# Reviewing a minibinder interface with Providencia CbpM

A tryptophan on a strand of the chaperone-modulator protein CbpM, from Providencia, was the landmark of this binding site. The site also included a helix bearing a tyrosine and several acidic side chains, and the starting design was a 93-residue minibinder. All structures and binding effects described here were computed, not measured.

Target sequence: MEQFAPLTIVDFCVHTGLIEDELYEIVGLGIVQPIEMNNQWLFDEQSIIIVKRAVRLYHELEIDWPGIAMAINLLDQNEILRRENEILRLQLGRFID

Starting binder sequence: SEHIPYGFMPPEEATRAVFERLRKGEATLTDLVASFGHVSKSLGGSTEAARKIARSGPEEFQRLKDVLAKEGEAKGSVSPERYVKLVEDFFNN

Folding the sequences together gives this model.
Amino acid sequence: MEQFAPLTIVDFCVHTGLIEDELYEIVGLGIVQPIEMNNQWLFDEQSIIIVKRAVRLYHELEIDWPGIAMAINLLDQNEILRRENEILRLQLGRFID
Amino acid sequence: SEHIPYGFMPPEEATRAVFERLRKGEATLTDLVASFGHVSKSLGGSTEAARKIARSGPEEFQRLKDVLAKEGEAKGSVSPERYVKLVEDFFNN
């Protein structure tokens, strides 16, 4: 983790394929959360992963960034619920047999 | 710290949200960049001042917050158009 220097806005946009205007929008939608250090936005490796997924969805779905943000939120919530369902199923299995 | 989804709000609500954070002394760099970028874009404006906020230094950012907080305290509410004008005027000099 500490082996990878966080990226500035310019370097992050180059690495992810975003235009700066898009970065401001997707931060405002909560798709990615910059690290604030010394009044500067920095982006870690996890941010790269999150935004590359978002950019891929943006191009594949051909919907606007608010739509992508909703899609990501729903996909993430679905995964959480699926995992919770599996945990509950295992817990019930203890009592059934 | 708090992650306010300014991009999902009407510009009036986004403006109120960021000015409430300014009143409490809690507004962060992200609060200003995200709210301004969203509000300005909603009004058909440019994101150039959002870039200037994002790249401001601590002293310039604090001065911007002071200007905005004074406006919020002087008026019961600040319109999205006024918010955009204040920020743009701040950087237009």
């Amino acid at each position: 983790m500490e082996q990878f220097a966080p990226l500035t806005i310019v370097d992050f946009c180059v690495h992810t394929g975003l235009i700066e205007d898009e970065l401001y929008e997707i931060v405002g939608l909560g798709i990615v959360q910059p690290i604030e250090m010394n009044n500067q936005w920095l982006f870690d490796e996890q941010s790269i992963i999150i935004v590359k997924r978002a950019v891929r969805l943006y191009h594949e779905l051909e919907i606007d960034w608010p739509g992508i943000a909703m899609a990501i939120n729903l996909l993430d919530q679905n995964e959480i619920l699926r995992r919770e369902n599996e945990i509950l199923r295992l817990q019930l299995g203890r009592f059934i047999d | 710290s708090e992650h306010i989804p300014y991009g999902f709000m009407p510009p009036e609500e986004a403006t109120r949200a960021v000015f409430e954070r300014l009143r409490k002394g809690e507004a962060t760099l992200t609060d200003l960049v995200a709210s301004f970028g969203h509000v300005s874009k909603s009004l058909g404006g440019s994101t150039e001042a959002a870039r200037k906020i994002a790249r401001s230094g601590p002293e310039e950012f604090q001065r911007l917050k002071d200007v905005l907080a004074k406006e919020g305290e002087a008026k019961g509410s600040v319109s999205p158009e006024r918010y955009v004008k204040l920020v743009e005027d701040f950087f237009n000099n």

The binder's N-terminal loop ran past target G28, its helix 2 faced target E36 and W41, and its helix 3 faced target E20, D21 and Y24. Each trial made one or more replacements in the parent, meaning the best binder design up to that point.

## The target's strand and acidic helix

Trial 1 made L29->N + R51->L. Binder L29 had packed against target N39, Q40 and W41, and binder R51 against target E20 and Y24. Predicted affinity decreased, and the parent was kept. N29 hydrogen-bonded to target W41 and the N39 backbone but no longer packed against Q40 or W41, while L51 retained only E20. Binder T47 also lost its hydrogen bond to target D21. Poorer packing at the replaced positions may have outweighed the new contacts, though neither replacement was isolated.

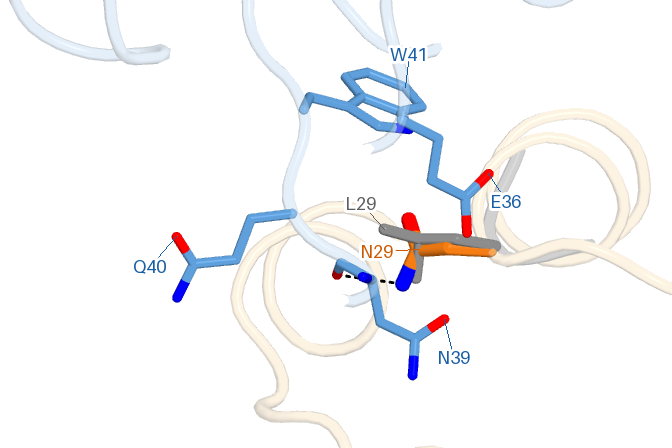
Binder L29->N, with the old side chain in gray, the new one in orange, and target E36, N39, Q40 and W41 in blue. The close-ups each come from a single predicted structure, whose polar contacts are dashed; the text follows the consensus of the predictions, so the two can differ.

## The surface around target G28 and L29

Trial 2 combined P5->L + G7->Q. Binder P5 had grazed target G28, and binder G7 had shared a backbone hydrogen bond with it. The pair was expected to reduce affinity and was dropped. L5 made only glancing contacts, and Q7 rested against target G28 and L29 without the backbone bond. Binder F8 also lost target P66 and A69. Glycine or proline may have supported a loop shape that held F8 in place.

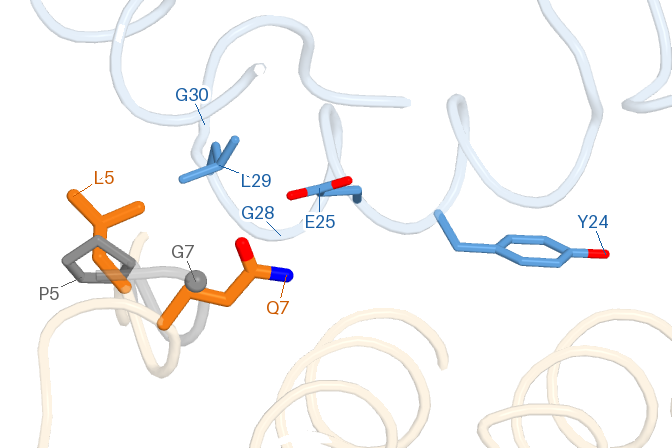
Binder P5->L + G7->Q beside target Y24, E25, G28, L29 and G30.

Trial 3 made A34->T in binder helix 2, where alanine had scarcely reached target G28. Predicted affinity increased, and this design became the parent. T34 packed against target V27, G28 and W41, and binder R51 gained a salt bridge to target E20. The larger, branched side chain probably filled space that alanine had left open between the target's helix and its tryptophan.

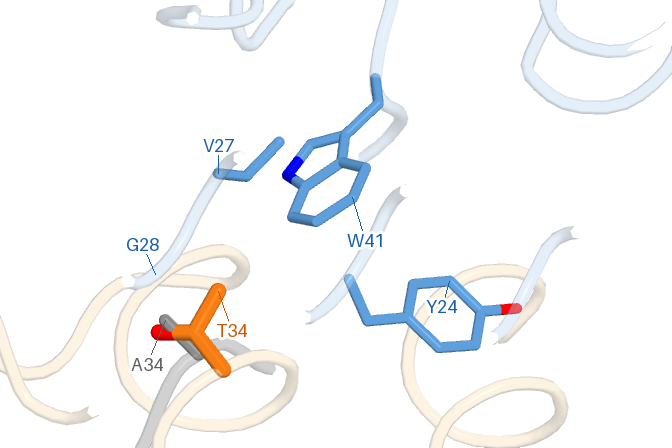
Binder A34->T with target Y24, V27, G28 and W41.

In trial 4, F8->I replaced a binder loop residue that had lain against target L29, P66, A69 and M70. The replacement was expected to reduce affinity, so F8 stayed. I8 only brushed target G28 and L29. Isoleucine is also hydrophobic, but it apparently lacked the reach and broad face needed to cover this nonpolar patch.

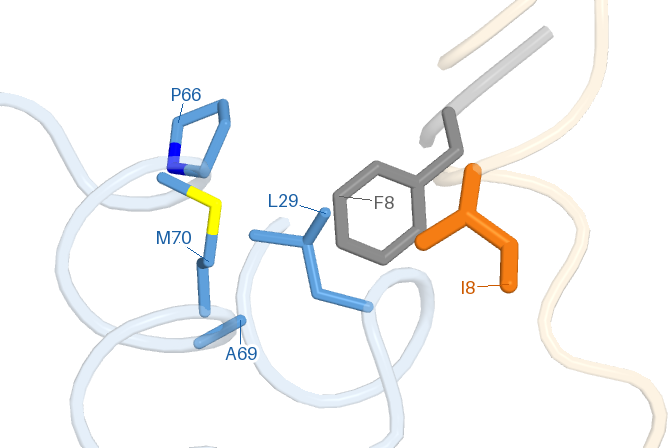
Binder F8->I with target L29, P66, A69 and M70.

## Target Y24, N39 and their neighbors

Trial 5 tested R51->K in binder helix 3, where arginine had formed a salt bridge with target E20 and leaned on Y24. Predicted affinity was essentially unchanged, and the parent kept R51. K51 packed against both target residues without the salt bridge. This suggested that a long, flexible, positive side chain was sufficient here, even without that particular pairing.

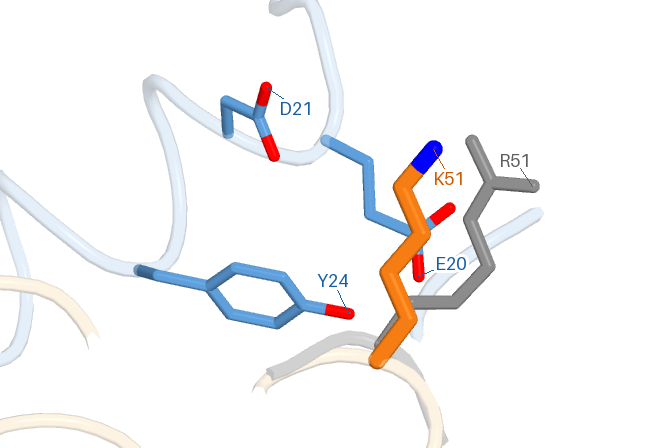
Binder R51->K beside target E20, D21 and Y24.

Trial 6 paired L29->V + A50->P. Binder L29 had contacted target N39, Q40 and W41, and binder A50 had touched target Y24. Predicted affinity decreased, and neither was retained. V29 contacted target E36 and N39 but missed Q40 and W41, while P50 still met Y24. Hydrogen bonds from binder T47 to target D21 and binder S56 to target N39 disappeared. Valine's shorter reach, proline's strain on helix 3, or both could have been responsible.

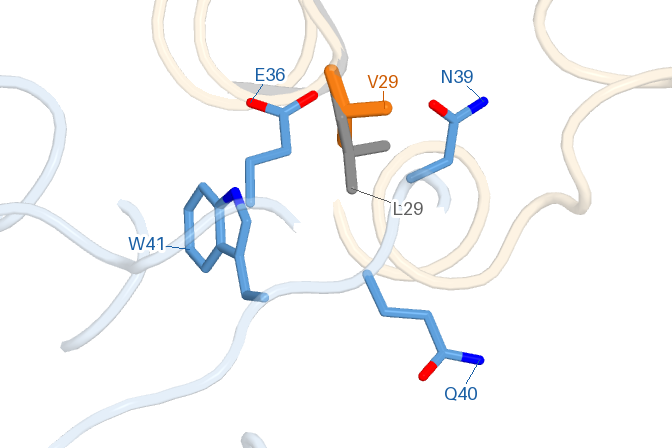
Binder L29->V with target E36, N39, Q40 and W41.

Trial 7 altered two binder loops with Y6->R + S56->W. In the parent, Y6 had lightly touched target G28, and the S56 backbone had hydrogen-bonded to target N39. Predicted affinity decreased sharply, and the variant was set aside. It could not be placed reliably on the target, so its contacts offered no explanation and neither replacement could be singled out.

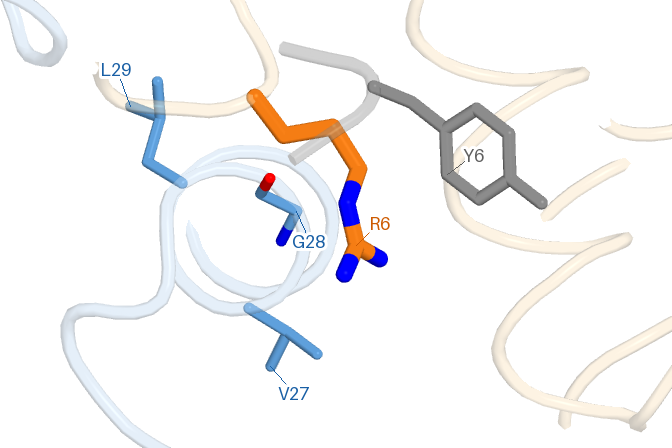
Binder Y6->R, with the variant laid onto the parent's pose, near target V27, G28 and L29.

## Binder helix 3 opposite target E20

Trial 8 made R55->P, replacing a binder arginine that had formed a salt bridge with target E20. This was expected to reduce affinity greatly, and R55 remained. P55 had no stable contact with the target. The lost charge pairing was a likely cause, but proline also lacks the backbone hydrogen used in helical bonding and may have distorted the end of helix 3.

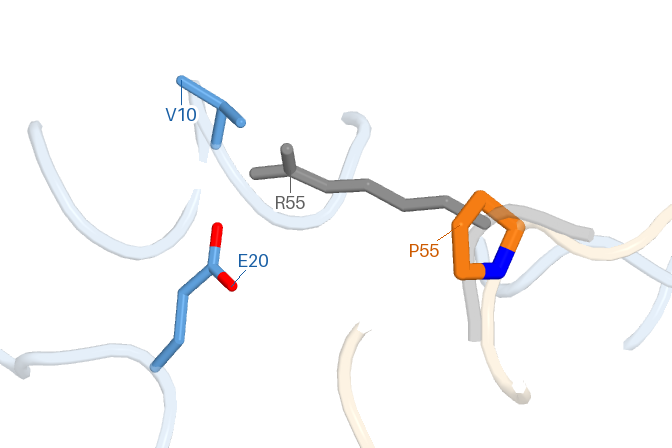
Binder R55->P with target V10 and E20.

Trial 9 introduced T47->N + R51->W. Binder T47 had hydrogen-bonded to target D21, while binder R51 had paired with target E20 and rested on Y24. A large decrease in predicted affinity followed, leaving the parent in place. N47 bonded to the backbone of target D21 and touched Y24, and W51 packed against target I9, E20 and Y24. The added packing may have been poor compensation for losing a positive charge beside acidic residues, although N47 could also have contributed.

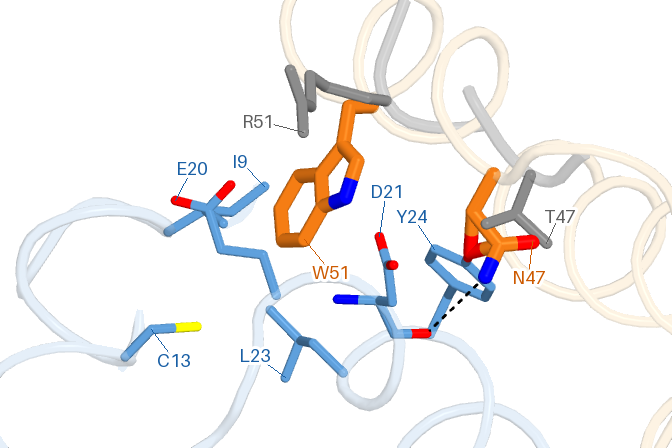
Binder T47->N + R51->W among target I9, E20, D21 and Y24.

## Binder helix 2 along target E36 and W41

Trial 10 tried L29->H on its own, at the binder leucine that had lain across target N39, Q40 and W41. Predicted affinity decreased, so leucine was kept. H29 hydrogen-bonded to target E36 through its backbone and also bonded to the N39 backbone, while binder S56 and P58 lost their N39 contacts. Like asparagine and valine, histidine did not pack against target Q40 or W41, which pointed to that packing as leucine's advantage.

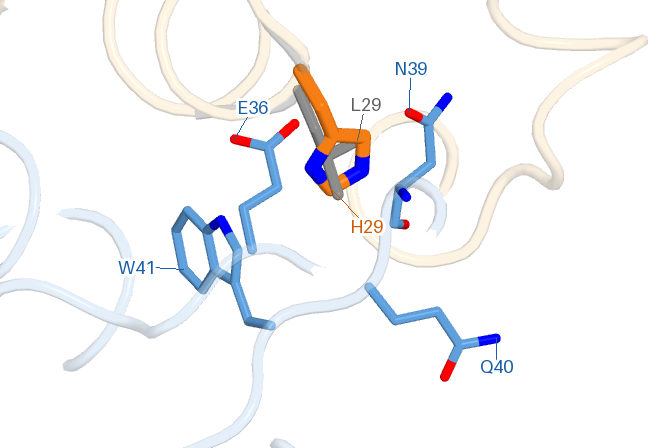
Binder L29->H beside target E36, N39, Q40 and W41.

Trial 11 made T30->V. Binder T30 had hydrogen-bonded to target E36 through both backbone and side chain, and had bonded to and packed against target W41. The replacement was expected to reduce affinity substantially and was discarded. V30 packed against target P34 and W41 with none of those hydrogen bonds. Because valine resembles threonine in shape but carries a methyl in place of the hydroxyl, the polar network was very likely what mattered.

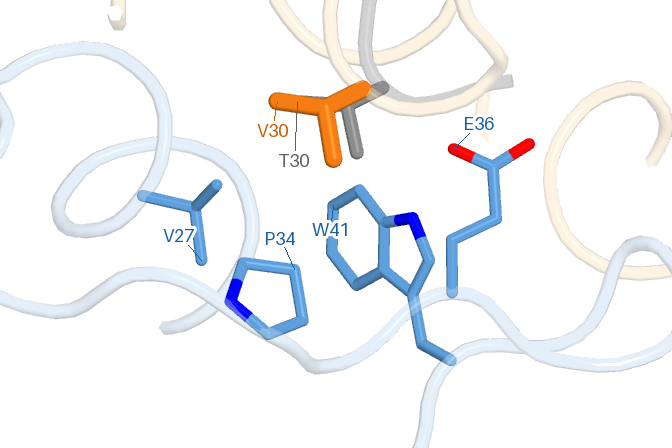
Binder T30->V with target V27, P34, E36 and W41.

## Contacts near target I9 and G30

In trial 12, A54->G removed a methyl group from binder helix 3 that had only skimmed target I9, Y24 and N39. Predicted affinity decreased steeply, and the parent stood. G54 grazed target N39 alone, and binder F8 lost target M70. These small changes did not explain so large an effect. Glycine's flexibility may have destabilized the helix.

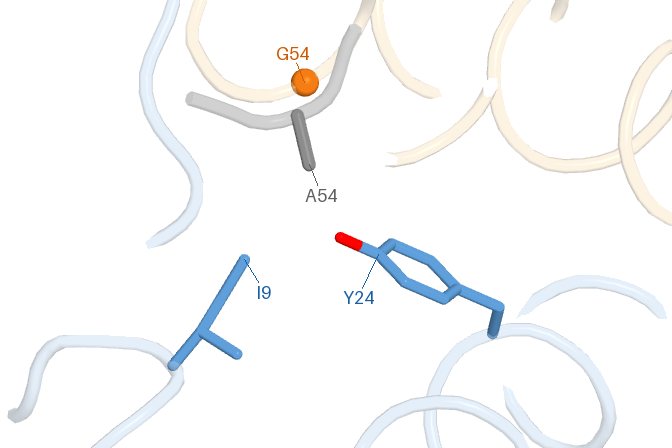
Binder A54->G near target I9 and Y24.

Trial 13 made H3->F in the binder's N-terminal loop, where histidine had touched target G30 and hydrogen-bonded to its backbone. This was expected to enhance affinity, and F3 joined T34 in the new parent. The phenyl ring gave up the hydrogen bond and spread across target G28, L29 and G30. Nonpolar packing may have been worth more here than a polar contact that water could also supply.

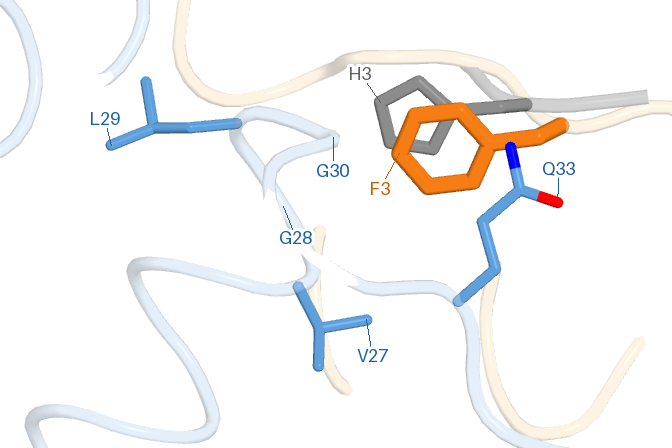
Binder H3->F with target V27, G28, L29, G30 and Q33.

## The binder turn beside target N39

Trial 14 combined S56->Y + F61->L. The backbone of binder S56 had hydrogen-bonded to target N39, and F61 in binder helix 4 had packed against the same residue. Predicted affinity decreased, and both were dropped. L61 still met target N39, but Y56 lost the bond and hardly reached it. Tyrosine may have shifted the turn, or the smaller leucine may have supported it less well.

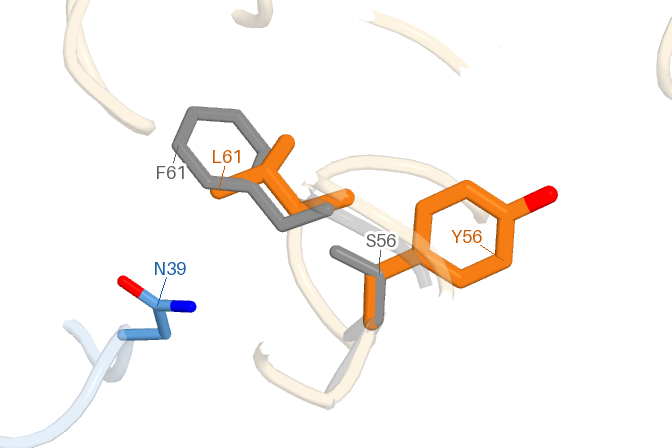
Binder S56->Y + F61->L around target N39.

Trial 15 tested R51->Y + S56->Y. In this parent, binder R51 had rested on target Y24, and S56 had kept its backbone bond to target N39. The pair was expected to reduce affinity markedly and was not carried forward. Y51 touched target E20 and hydrogen-bonded to D21, but neither it nor binder A54 packed against Y24. Y56 again only brushed target N39. The steeper drop than in trial 14 suggested a cost for an aromatic ring at position 51, though the comparison did not isolate it.

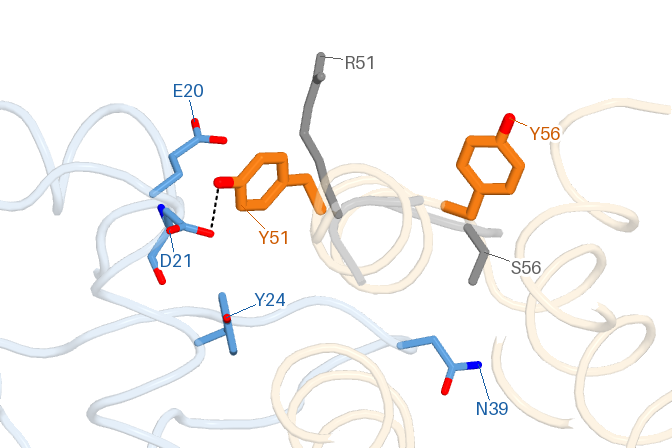
Binder R51->Y + S56->Y with target E20, D21, Y24 and N39.

## The target helix from D21 to L29

Trial 16 made P5->N at the binder proline that had lightly touched target G28. Predicted affinity stayed about level, and the parent was retained. N5 packed against target L29, while binder F3 lost its packing against target G28 and G30. The gain and loss may have roughly canceled.

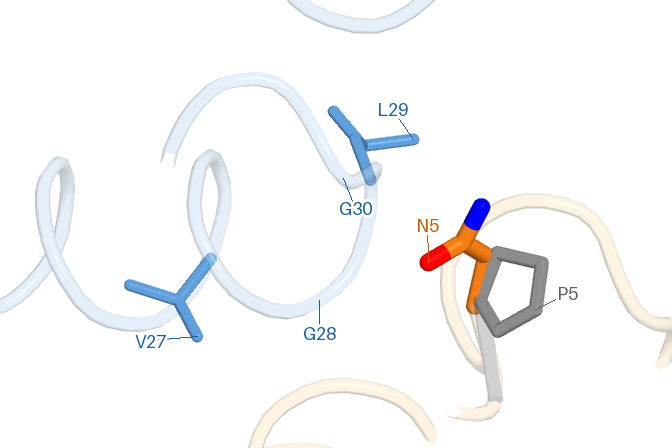
Binder P5->N beside target V27, G28, L29 and G30.

Trial 17 made P5->N + G37->F. Binder P5 had grazed target G28, and G37 in binder helix 2 had made no lasting target contact. Predicted affinity increased, and both replacements were kept. N5 and F3 behaved as in trial 16, while F37 packed against target D21, Y24 and E25. Since P5->N alone had been neutral, the gain probably came from F37, whose ring covered surface that glycine could not reach. Replacing a helical glycine may also have steadied the binder.

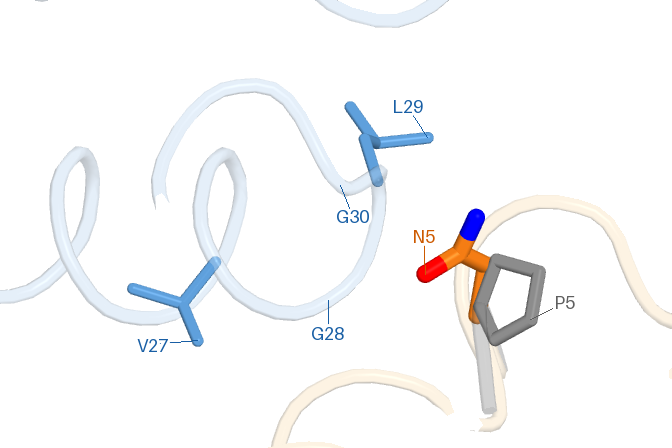
Binder P5->N in the trial 17 variant, with target V27, G28, L29 and G30.

## The whole interface

The best design overall came from trial 17 and carried H3->F + P5->N + A34->T + G37->F. Its predicted affinity was far higher than that of the starting design, and its interface was modeled with confidence. In that model, binder F3 rested against target Q33.

Final binder sequence: SEFINYGFMPPEEATRAVFERLRKGEATLTDLVTSFFHVSKSLGGSTEAARKIARSGPEEFQRLKDVLAKEGEAKGSVSPERYVKLVEDFFNN

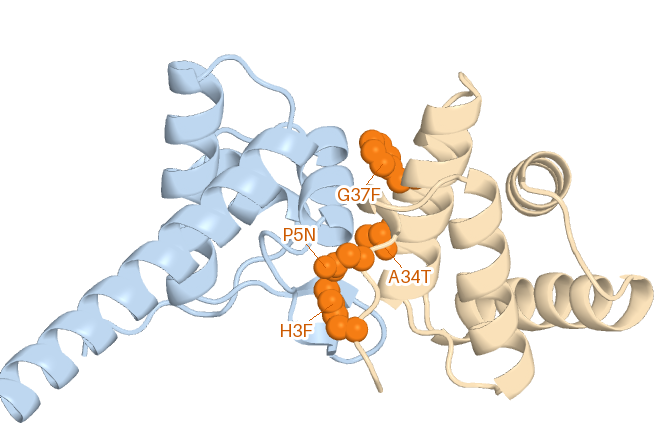
The final complex, with the target in pale blue, the binder in pale orange, and side chains that differ from the start as orange spheres.

Around target W41 and E36, the predictions favored a leucine at binder position 29 for packing, a threonine hydroxyl at 30 for hydrogen bonding, and a small branched side chain at 34. They favored phenylalanine at binder position 8 for the nonpolar patch of target L29, P66, A69 and M70, at 3 for the loop around target G30 and Q33, and probably at 37 beside target Y24. Opposite target E20, they favored arginine at binder position 55 and either arginine or lysine at 51, with alanine retained at 54.

The predictions disfavored removing the hydroxyl at binder position 30, trading the packing at 29 for polar contacts, losing the ring at 8, and placing glycine at 54 or proline at 55. Aromatic rings at binder positions 51 and 56 and glutamine at 7 also accompanied lower predicted affinity, but were tested only in paired replacements, so the case for avoiding each was less certain.